Nanobody design against a bacterial cold shock domain: effects of single and paired mutations

The target is a cold shock domain-containing protein from Gammaproteobacteria, and the binder is a nanobody of 124 residues. Cold shock domains are small beta-barrel folds that typically bind single-stranded nucleic acids through exposed aromatic residues. Every structure described here is a computed model, and every verdict on binding comes from a predicted interface score, not from a measurement. Residues are numbered sequentially along each chain as shown, not by an antibody numbering scheme.

Target sequence: MSERHLGTVKWFNERKGYGFIAQENGDDVFVHYREIRGEGFKTLTEGQRVEFSLTTRDKGPAAEDVAPAD

Starting design: QVQLQESGGGLVQAGGSLRLSCTVSGRTYDYGIRGWFRQAAGKGREFVAAMDVPDGEKYHTDSVKGRFTISKDSAKNTMYLQMNSLKPEDTAVYYCAHIGFSPDEDDVSIYINWGQGTQVTVSS

Predicted starting complex, target first:
């Protein structure tokens, strides 16, 4: 089971389908809309609280399986 | 495959200006984001500013809006961060980064490449 991290959406461009999440502790991380959990139109809103897993495959982290943290 | 080299860092007094440069070489994707991150001592790397490829839409984090401007010179394959009205809290190692990804909605691959960083120190 992957460790879950908490963060706040810093910005997300709905037309292009990507953005960045600020973690409470750690690097700001990239998010692609394909990683947003759910069906239909996948988007995030600036200031939204989220939980997610981090990829470790490349030299920098990106968010995976991004879901609301309410 | 992508190589990134930063330059332009240094020591500057508060209120001053610096321009950082990032020269990009090697094979790049047709789609992605090129930008600047910074890491202050004891903190994680913070997103500062970026441009997307190919259309060049710009993004700046709130704390630098109005003070920092990202730009590019496509002929030199160089990206710039103009930093004005510098404050001591801007002190950090600044990294150039390239985030490439495939446009295929069924098979998204994400590639992140970092430069080695350039120190910016703002004294009061």

The starting nanobody sits across a target face that combines aromatic residues with charged ones. At its centre, Ile33 in CDR1 and Ile99, Phe101 and Ile110 in CDR3 lie against the target's Phe30, with Tyr18, Phe20 and His32 close by. To one side, the CDR2 acids Asp52, Asp55 and Glu57 form salt bridges with the target's Lys16, and Glu57 also pairs with Arg15. Binder framework residues contribute too: Arg45 pairs with target Asp27, Glu46 with target Lys10, and Phe47 packs against target Trp11 and Phe20. At the far end of CDR3, Val108 rests on the target's His32 and Arg34, while Ile112 touches Gly60. Each trial below changes one or two residues of the running best, which at first is this starting design.

Trial 1 combines I33Y in CDR1 with V108Y in CDR3. The pair is far inferior by the score, and the starting design remains the running best. Ile33 packs on the target's Tyr18 and Phe30, and Val108 on His32 and Arg34. The model finds no reliable placement for the double mutant, so its new contacts cannot be read. Two bulkier, more polar side chains may fit poorly here, but the trial cannot say which one matters.

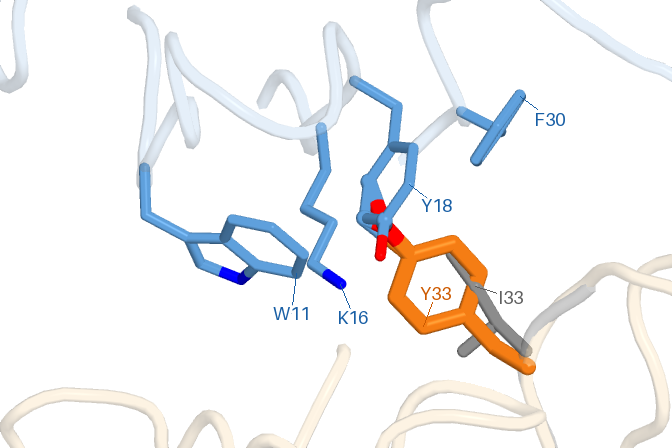
Close-up of I33Y, with the old side chain in gray, the new one in orange and target residues Trp11, Lys16, Tyr18 and Phe30 in blue. These views use one predicted model apiece and draw its polar contacts as dashes; some don't hold up in repeat predictions, and the text doesn't count them.

Trial 2 pairs I99V with D106S, both in CDR3. Computed binding goes down by a large margin, and neither mutation is kept. Ile99 packs on the target's Phe20 and Phe30, whereas Asp106 only grazes Arg34. No dependable pose emerges for the variant. Valine is smaller than isoleucine and may fill the space beside the two phenylalanines less well, although the loss of an acid near Arg34 is not separated from that effect.

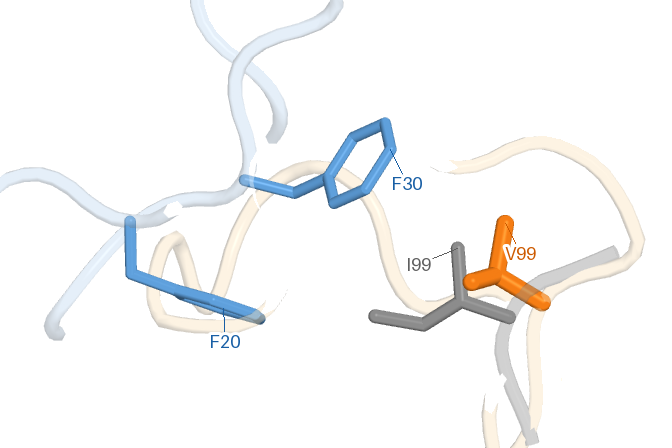
Close-up of I99V, laid onto the earlier design's pose, with target residues Phe20 and Phe30.

Trial 3 makes the single mutation I110V in CDR3. The variant falls far behind in the prediction, so Ile110 stays. In the running best this side chain packs on the target's Phe30. The mutant again lacks a trustworthy pose, and the contacts alone do not explain why removing one methylene group should cost so much.

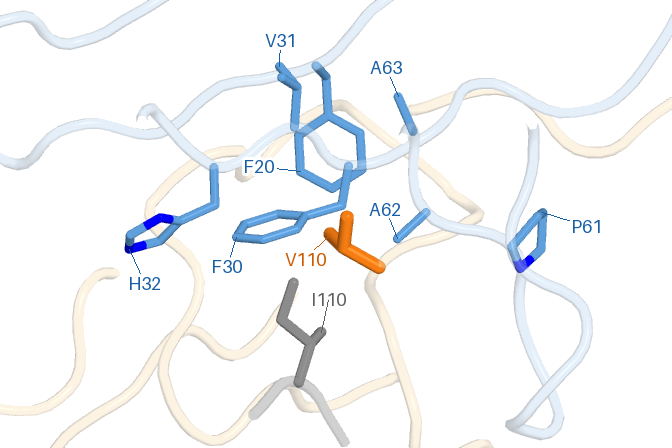
Close-up of I110V, laid onto the earlier design's pose, with target residues Phe20, Phe30, Val31, His32, Pro61, Ala62 and Ala63.

Trial 4 changes two neighbours near the end of CDR3, Y111H and I112H. Predicted binding is stronger, and both mutations are carried forward. Tyr111 has no lasting contact with the target, and His111 does little more than graze Lys59. The larger change is at position 112: isoleucine touches only Gly60, while His112 packs on Lys59, Gly60 and Pro61 and hydrogen-bonds to the backbone of Pro61. The polar ring probably suits this exposed loop, with its free backbone groups, better than an aliphatic chain does, though the two mutations are not tested apart.

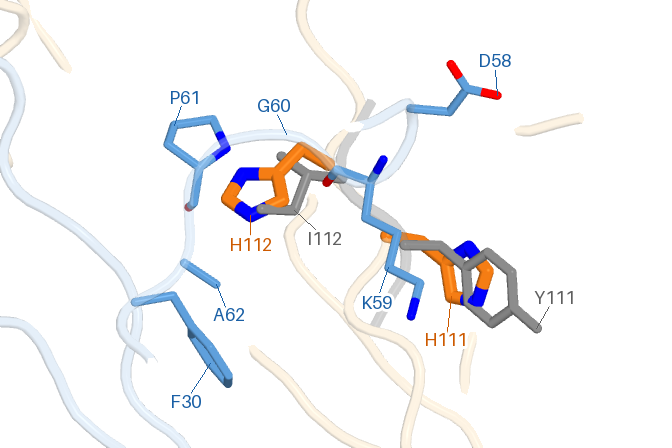
Close-up of I112H and Y111H, with target residues Phe30, Asp58, Lys59, Gly60, Pro61 and Ala62.

Trial 5 introduces P103V in CDR3. The mutant comes out ahead in the prediction and becomes the running best. Pro103 makes no steady contact with the target, and Val103 only skims His32 and Arg34. Elsewhere, Ile99 loses its packing on Phe30. These contacts do not account for the gain; a less rigid residue in the loop is one possible reason.

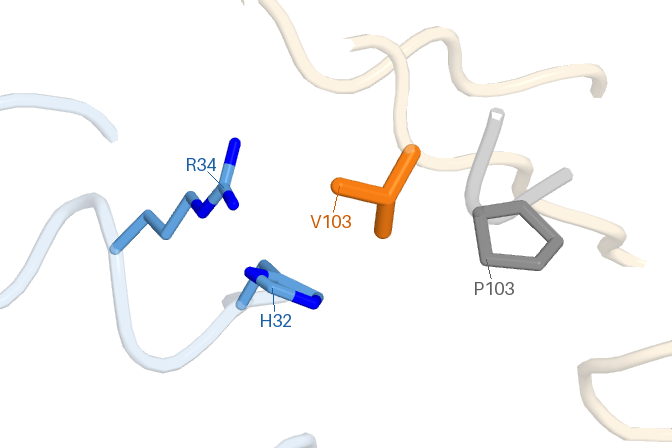
Close-up of P103V, with target residues His32 and Arg34.

Trial 6 joins H111D to H112F in CDR3. The score hardly moves, and the running best keeps both histidines. Asp111 lightly touches Lys59. Phe112 keeps the packing on Lys59, Gly60 and Pro61 and the backbone pairing with Lys59, and it adds contact with Phe30, but it gives up the histidine side chain's hydrogen bond to the Pro61 backbone. Extra aromatic contact may offset that lost polar one.

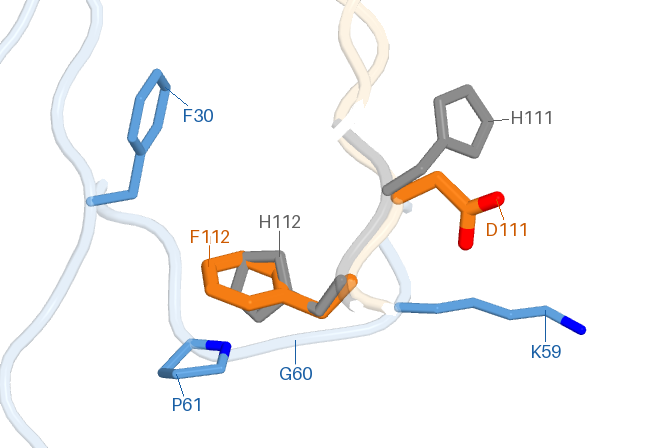
Close-up of H112F and H111D, with target residues Phe30, Lys59, Gly60 and Pro61.

Trial 7 tests D52I in CDR2. The modelled interaction gets weaker, and Asp52 is retained. The aspartate forms a salt bridge with the target's Lys16 and a hydrogen bond to Tyr18. Ile52 still packs on Lys16 and Tyr18, and reaches Asn13 as well, but it can make neither polar contact. The likely cost is the loss of a negative charge opposite a lysine.

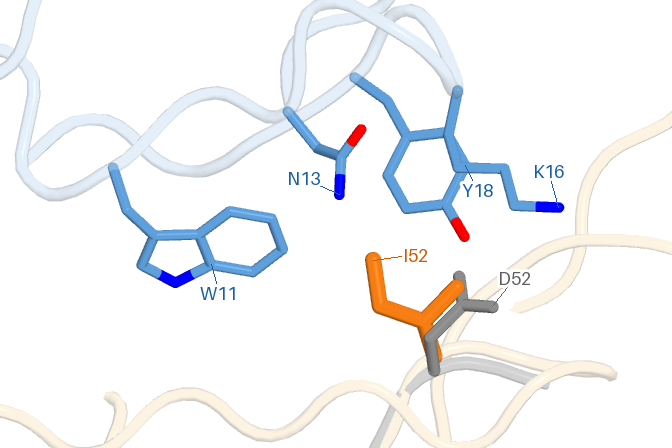
Close-up of D52I, with target residues Trp11, Asn13, Lys16 and Tyr18.

Trial 8 places a larger aromatic in CDR3 with F101W. It is inferior by the score, and Phe101 stays in the running best. Both side chains pack on the same target residues, Tyr18, Phe30 and His32. The difference appears elsewhere: His112 loses its hydrogen bond to the Pro61 backbone, even as Ile99 regains Phe30 and Ile110 reaches His32. The bulkier ring may disturb the neighbouring loop contacts.

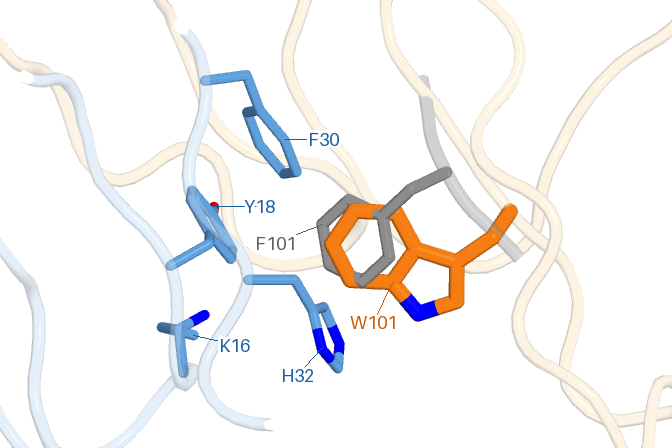
Close-up of F101W, with target residues Lys16, Tyr18, Phe30 and His32.

Trial 9 combines I110V with H112F in CDR3. Predicted binding is about level, and neither mutation is adopted. Val110 keeps its packing on Phe30. Phe112 holds onto Lys59, Gly60 and Pro61, but its backbone now pairs with Asp58 instead of Lys59, and the side-chain hydrogen bond to Pro61 is gone. The much poorer result for I110V in trial 3 therefore does not carry over to this changed loop.

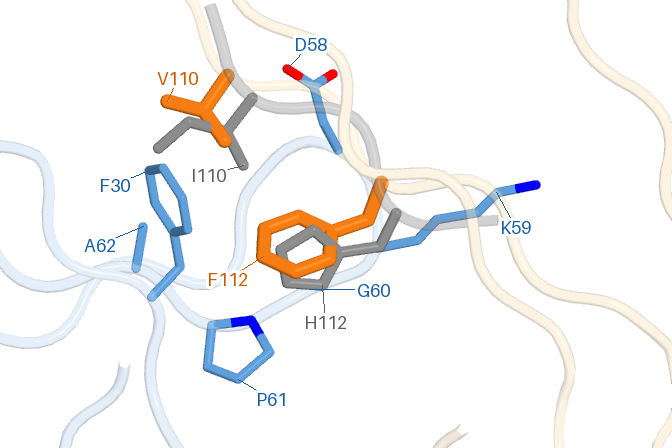
Close-up of H112F and I110V, with target residues Phe30, Asp58, Lys59, Gly60, Pro61 and Ala62.

Trial 10 reverses a charge in CDR2 with E57R. Computed binding drops sharply, and Glu57 is kept. The glutamate hydrogen-bonds to the target's Asn13 and forms a salt bridge with Arg15, whereas Arg57 scarcely reaches Asn13. The salt bridge between Asp52 and Lys16 also disappears. The simplest inference is repulsion, since the mutation sets a positive charge beside a basic patch.

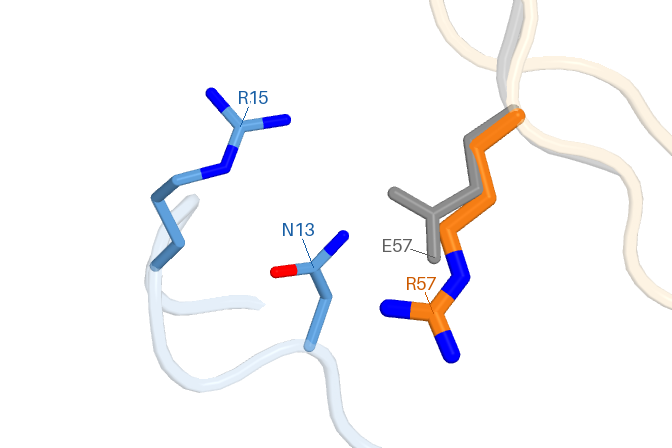
Close-up of E57R, with target residues Asn13 and Arg15.

Trial 11 brings together F101W and H112F in CDR3. The pair is superior by the score, and both mutations enter the running best. Trp101 again packs on Tyr18, Phe30 and His32, while Phe112 packs on Phe30, Gly60 and Pro61. The binder's Tyr59 also gains packing and a hydrogen bond at Tyr18. F101W alone is weaker in trial 8, so the tryptophan appears to depend on its partner; two aromatic side chains may share the Phe30 surface well. H112F is never tried alone.

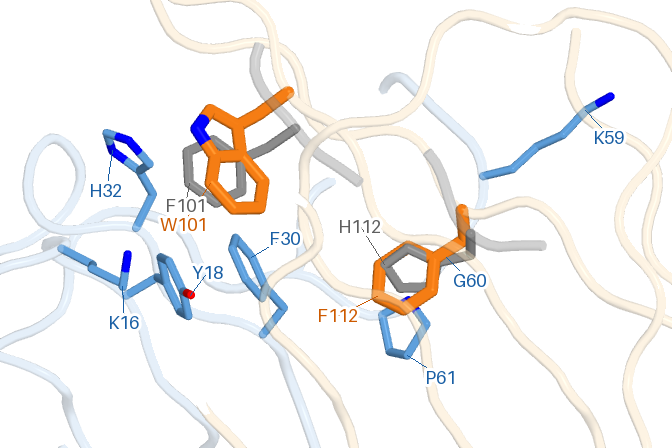
Close-up of H112F and F101W, with target residues Lys16, Tyr18, Phe30, His32, Lys59, Gly60 and Pro61.

Trial 12 sets I33R in CDR1 alongside D107H in CDR3. The variant ends up far behind in the prediction, and both original residues remain. Ile33 packs on Tyr18 and Phe30, and Asp107 forms a salt bridge with the target's Arg57 despite lying near the like-charged Glu35. The mutant has no pose firm enough to interpret. A charged arginine is a poor match for the aromatic surface under position 33, but the loss of the Asp107 salt bridge may also contribute.

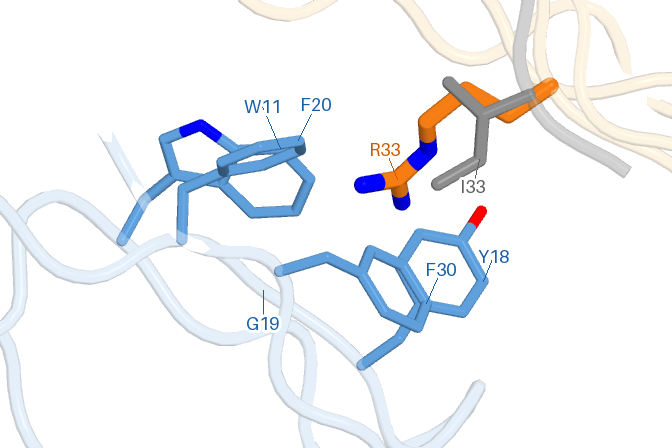
Close-up of I33R, laid onto the earlier design's pose, with target residues Trp11, Tyr18, Gly19, Phe20 and Phe30.

Trial 13 substitutes proline in CDR3 with I110P. The modelled interaction weakens, and Ile110 stays. The isoleucine packs on Phe30 and Ala62, while Pro110 keeps only Phe30. Tyr59 also loses its packing and hydrogen bond at Tyr18. Proline's rigidity probably makes it harder for the loop to settle against the target.

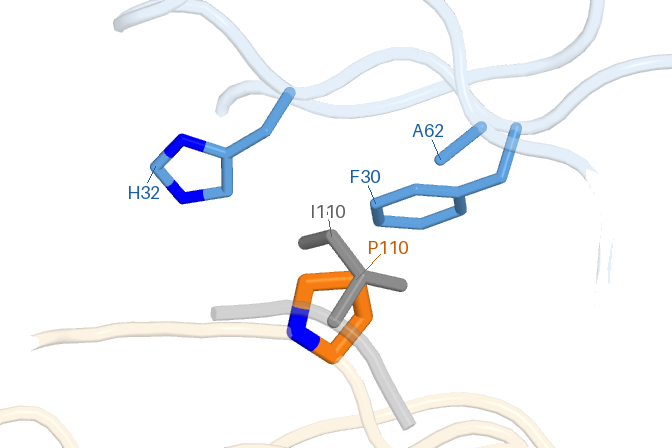
Close-up of I110P, with target residues Phe30, His32 and Ala62.

Trial 14 couples D107E with I110V in CDR3. There is no real change in the score, and the running best stands. Glu107 only brushes Arg57, losing the salt bridge made by Asp107. Val110 keeps Phe30 and Ala62, adds Asp58, and gains backbone hydrogen bonds to Asp58 and Lys59. Gains and losses seem to balance, which also shows valine tolerated at position 110 in this context.

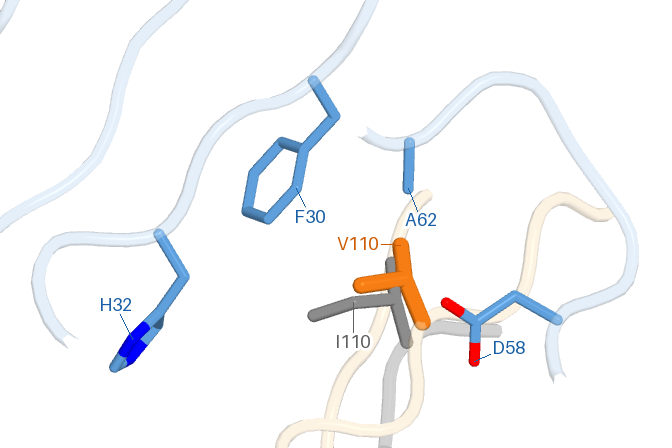
Close-up of I110V, with target residues Phe30, His32, Asp58 and Ala62.

Trial 15 makes S109D in CDR3. Predicted binding stays where it was, and Ser109 is kept. Neither side chain has a steady contact with the target, which fits the flat result.

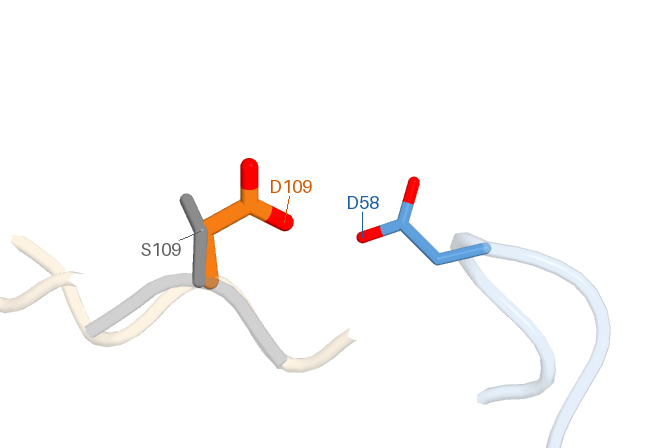
Close-up of S109D, with target residue Asp58.

Trial 16 removes a side chain in CDR3 with D104G. The outcome is a near tie, and Asp104 remains. The backbone of Asp104 hydrogen-bonds to the target's Arg34, while Gly104 merely grazes that residue. The salt bridge between binder Arg45 and target Asp27 is lost as well, yet the score barely responds, so neither contact looks decisive here.

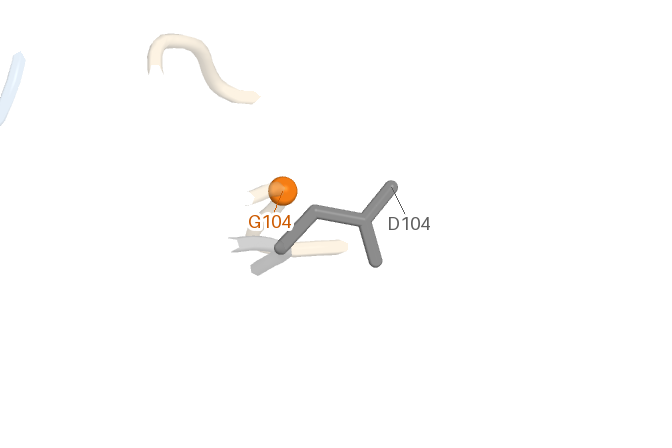
Close-up of D104G, with no target residue close enough to be drawn.

Trial 17 trims two side chains, E57G in CDR2 and V103A in CDR3. Predicted binding is weaker, and both residues are kept. Glu57 hydrogen-bonds to Asn13, pairs with Arg15 and packs on Lys16; Gly57 does none of this. Val103 lightly touches His32 and Arg34, and Ala103 loses even that. The missing acid is a plausible cause, but the trial does not isolate it.

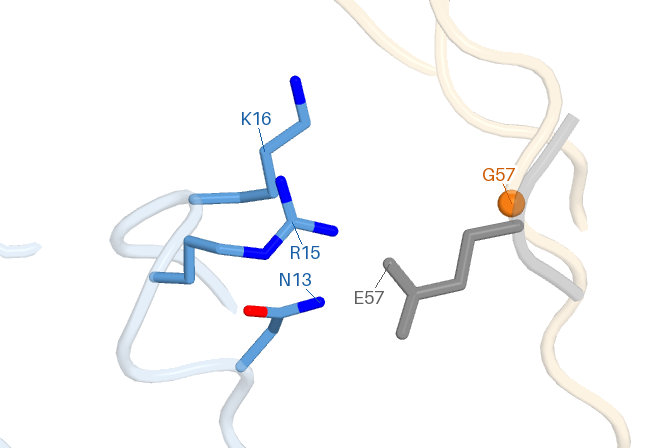
Close-up of E57G, with target residues Asn13, Arg15 and Lys16.

Trial 18 pairs E57V in CDR2 with V108F in CDR3. The two designs score about the same, and the running best is unchanged. Val57 retains only faint contact with Asn13 and Lys16, giving up the salt bridge with Arg15. Phe108 packs on His32 and Arg34, just as Val108 does. The larger aromatic may compensate for the lost acid, though the pairing leaves this open.

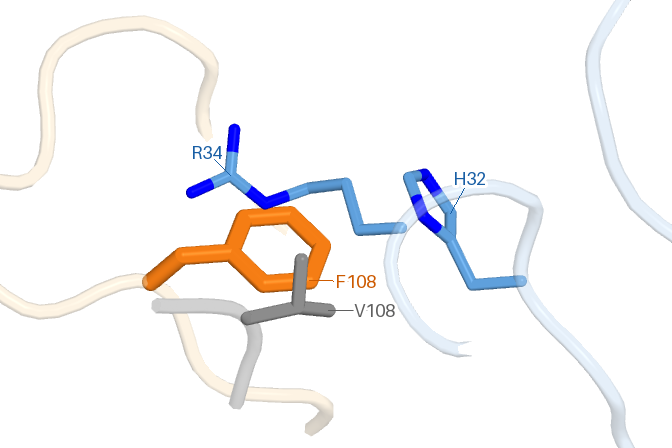
Close-up of V108F, with target residues His32 and Arg34.

Trial 19 tests F112K in CDR3. Computed binding falls steeply, and Phe112 is retained. The phenylalanine packs on Phe30, Gly60 and Pro61. Lys112 instead hydrogen-bonds to the Pro61 backbone through its side chain and pairs with Lys59 through its backbone, but the packing is gone. These polar contacts apparently do not replace the aromatic surface.

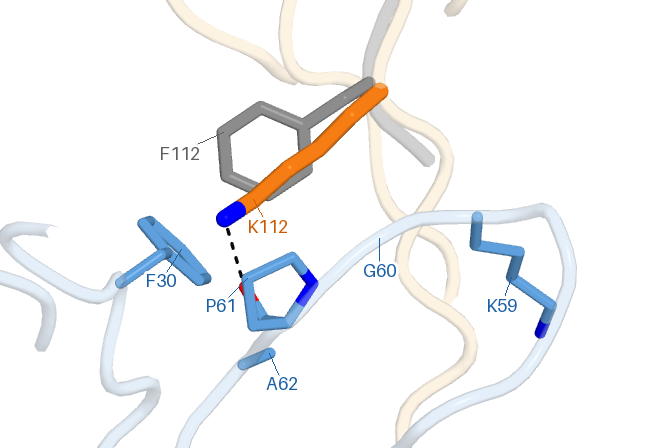
Close-up of F112K, with target residues Phe30, Lys59, Gly60, Pro61 and Ala62.

The overall best is therefore the design from trial 11, which carries F101W, P103V, Y111H and I112F relative to the start. Its predicted binding is far stronger than that of the starting design, and its modelled interface is confident.

Final design: QVQLQESGGGLVQAGGSLRLSCTVSGRTYDYGIRGWFRQAAGKGREFVAAMDVPDGEKYHTDSVKGRFTISKDSAKNTMYLQMNSLKPEDTAVYYCAHIGWSVDEDDVSIHFNWGQGTQVTVSS

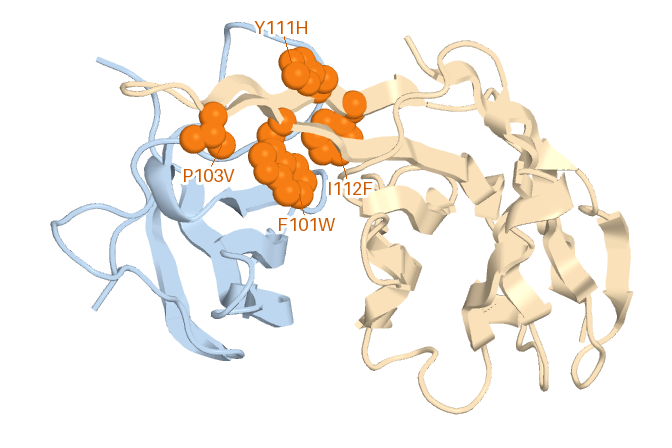
The whole final complex, with the target in pale blue, the binder in pale orange and the side chains that differ from the start as orange spheres.

Taken together, the predictions favor a binder that covers the target's Tyr18, Phe20 and Phe30 with hydrophobic and aromatic side chains. Isoleucine is the best residue tried at positions 33 and 99, although every replacement there comes with a second mutation. Position 101 takes an aromatic: phenylalanine serves beside His112, and tryptophan beside Phe112. Position 112 faces Gly60 and Pro61, where histidine and phenylalanine both appear in improved designs and lysine is strongly disfavored. At position 110, isoleucine is the safe choice. Valine is tolerated in two later pairings but not in the starting design, and proline is disfavored.

The basic patch of Arg15 and Lys16 calls for acids in CDR2. Asp52 is favored over isoleucine, and arginine at position 57 is the clearest thing to avoid. Glu57 is not strictly essential, since valine holds level when paired with V108F. Asp55 and the framework contacts of Arg45, Glu46 and Phe47 look useful in the models but are never mutated. Val103 is preferred to proline for reasons the contacts do not show, while positions 104 and 109 tolerate the single changes tried. The broader lesson is that neighbouring CDR3 residues are best judged together, because the same mutation can fare differently once the residue beside it changes.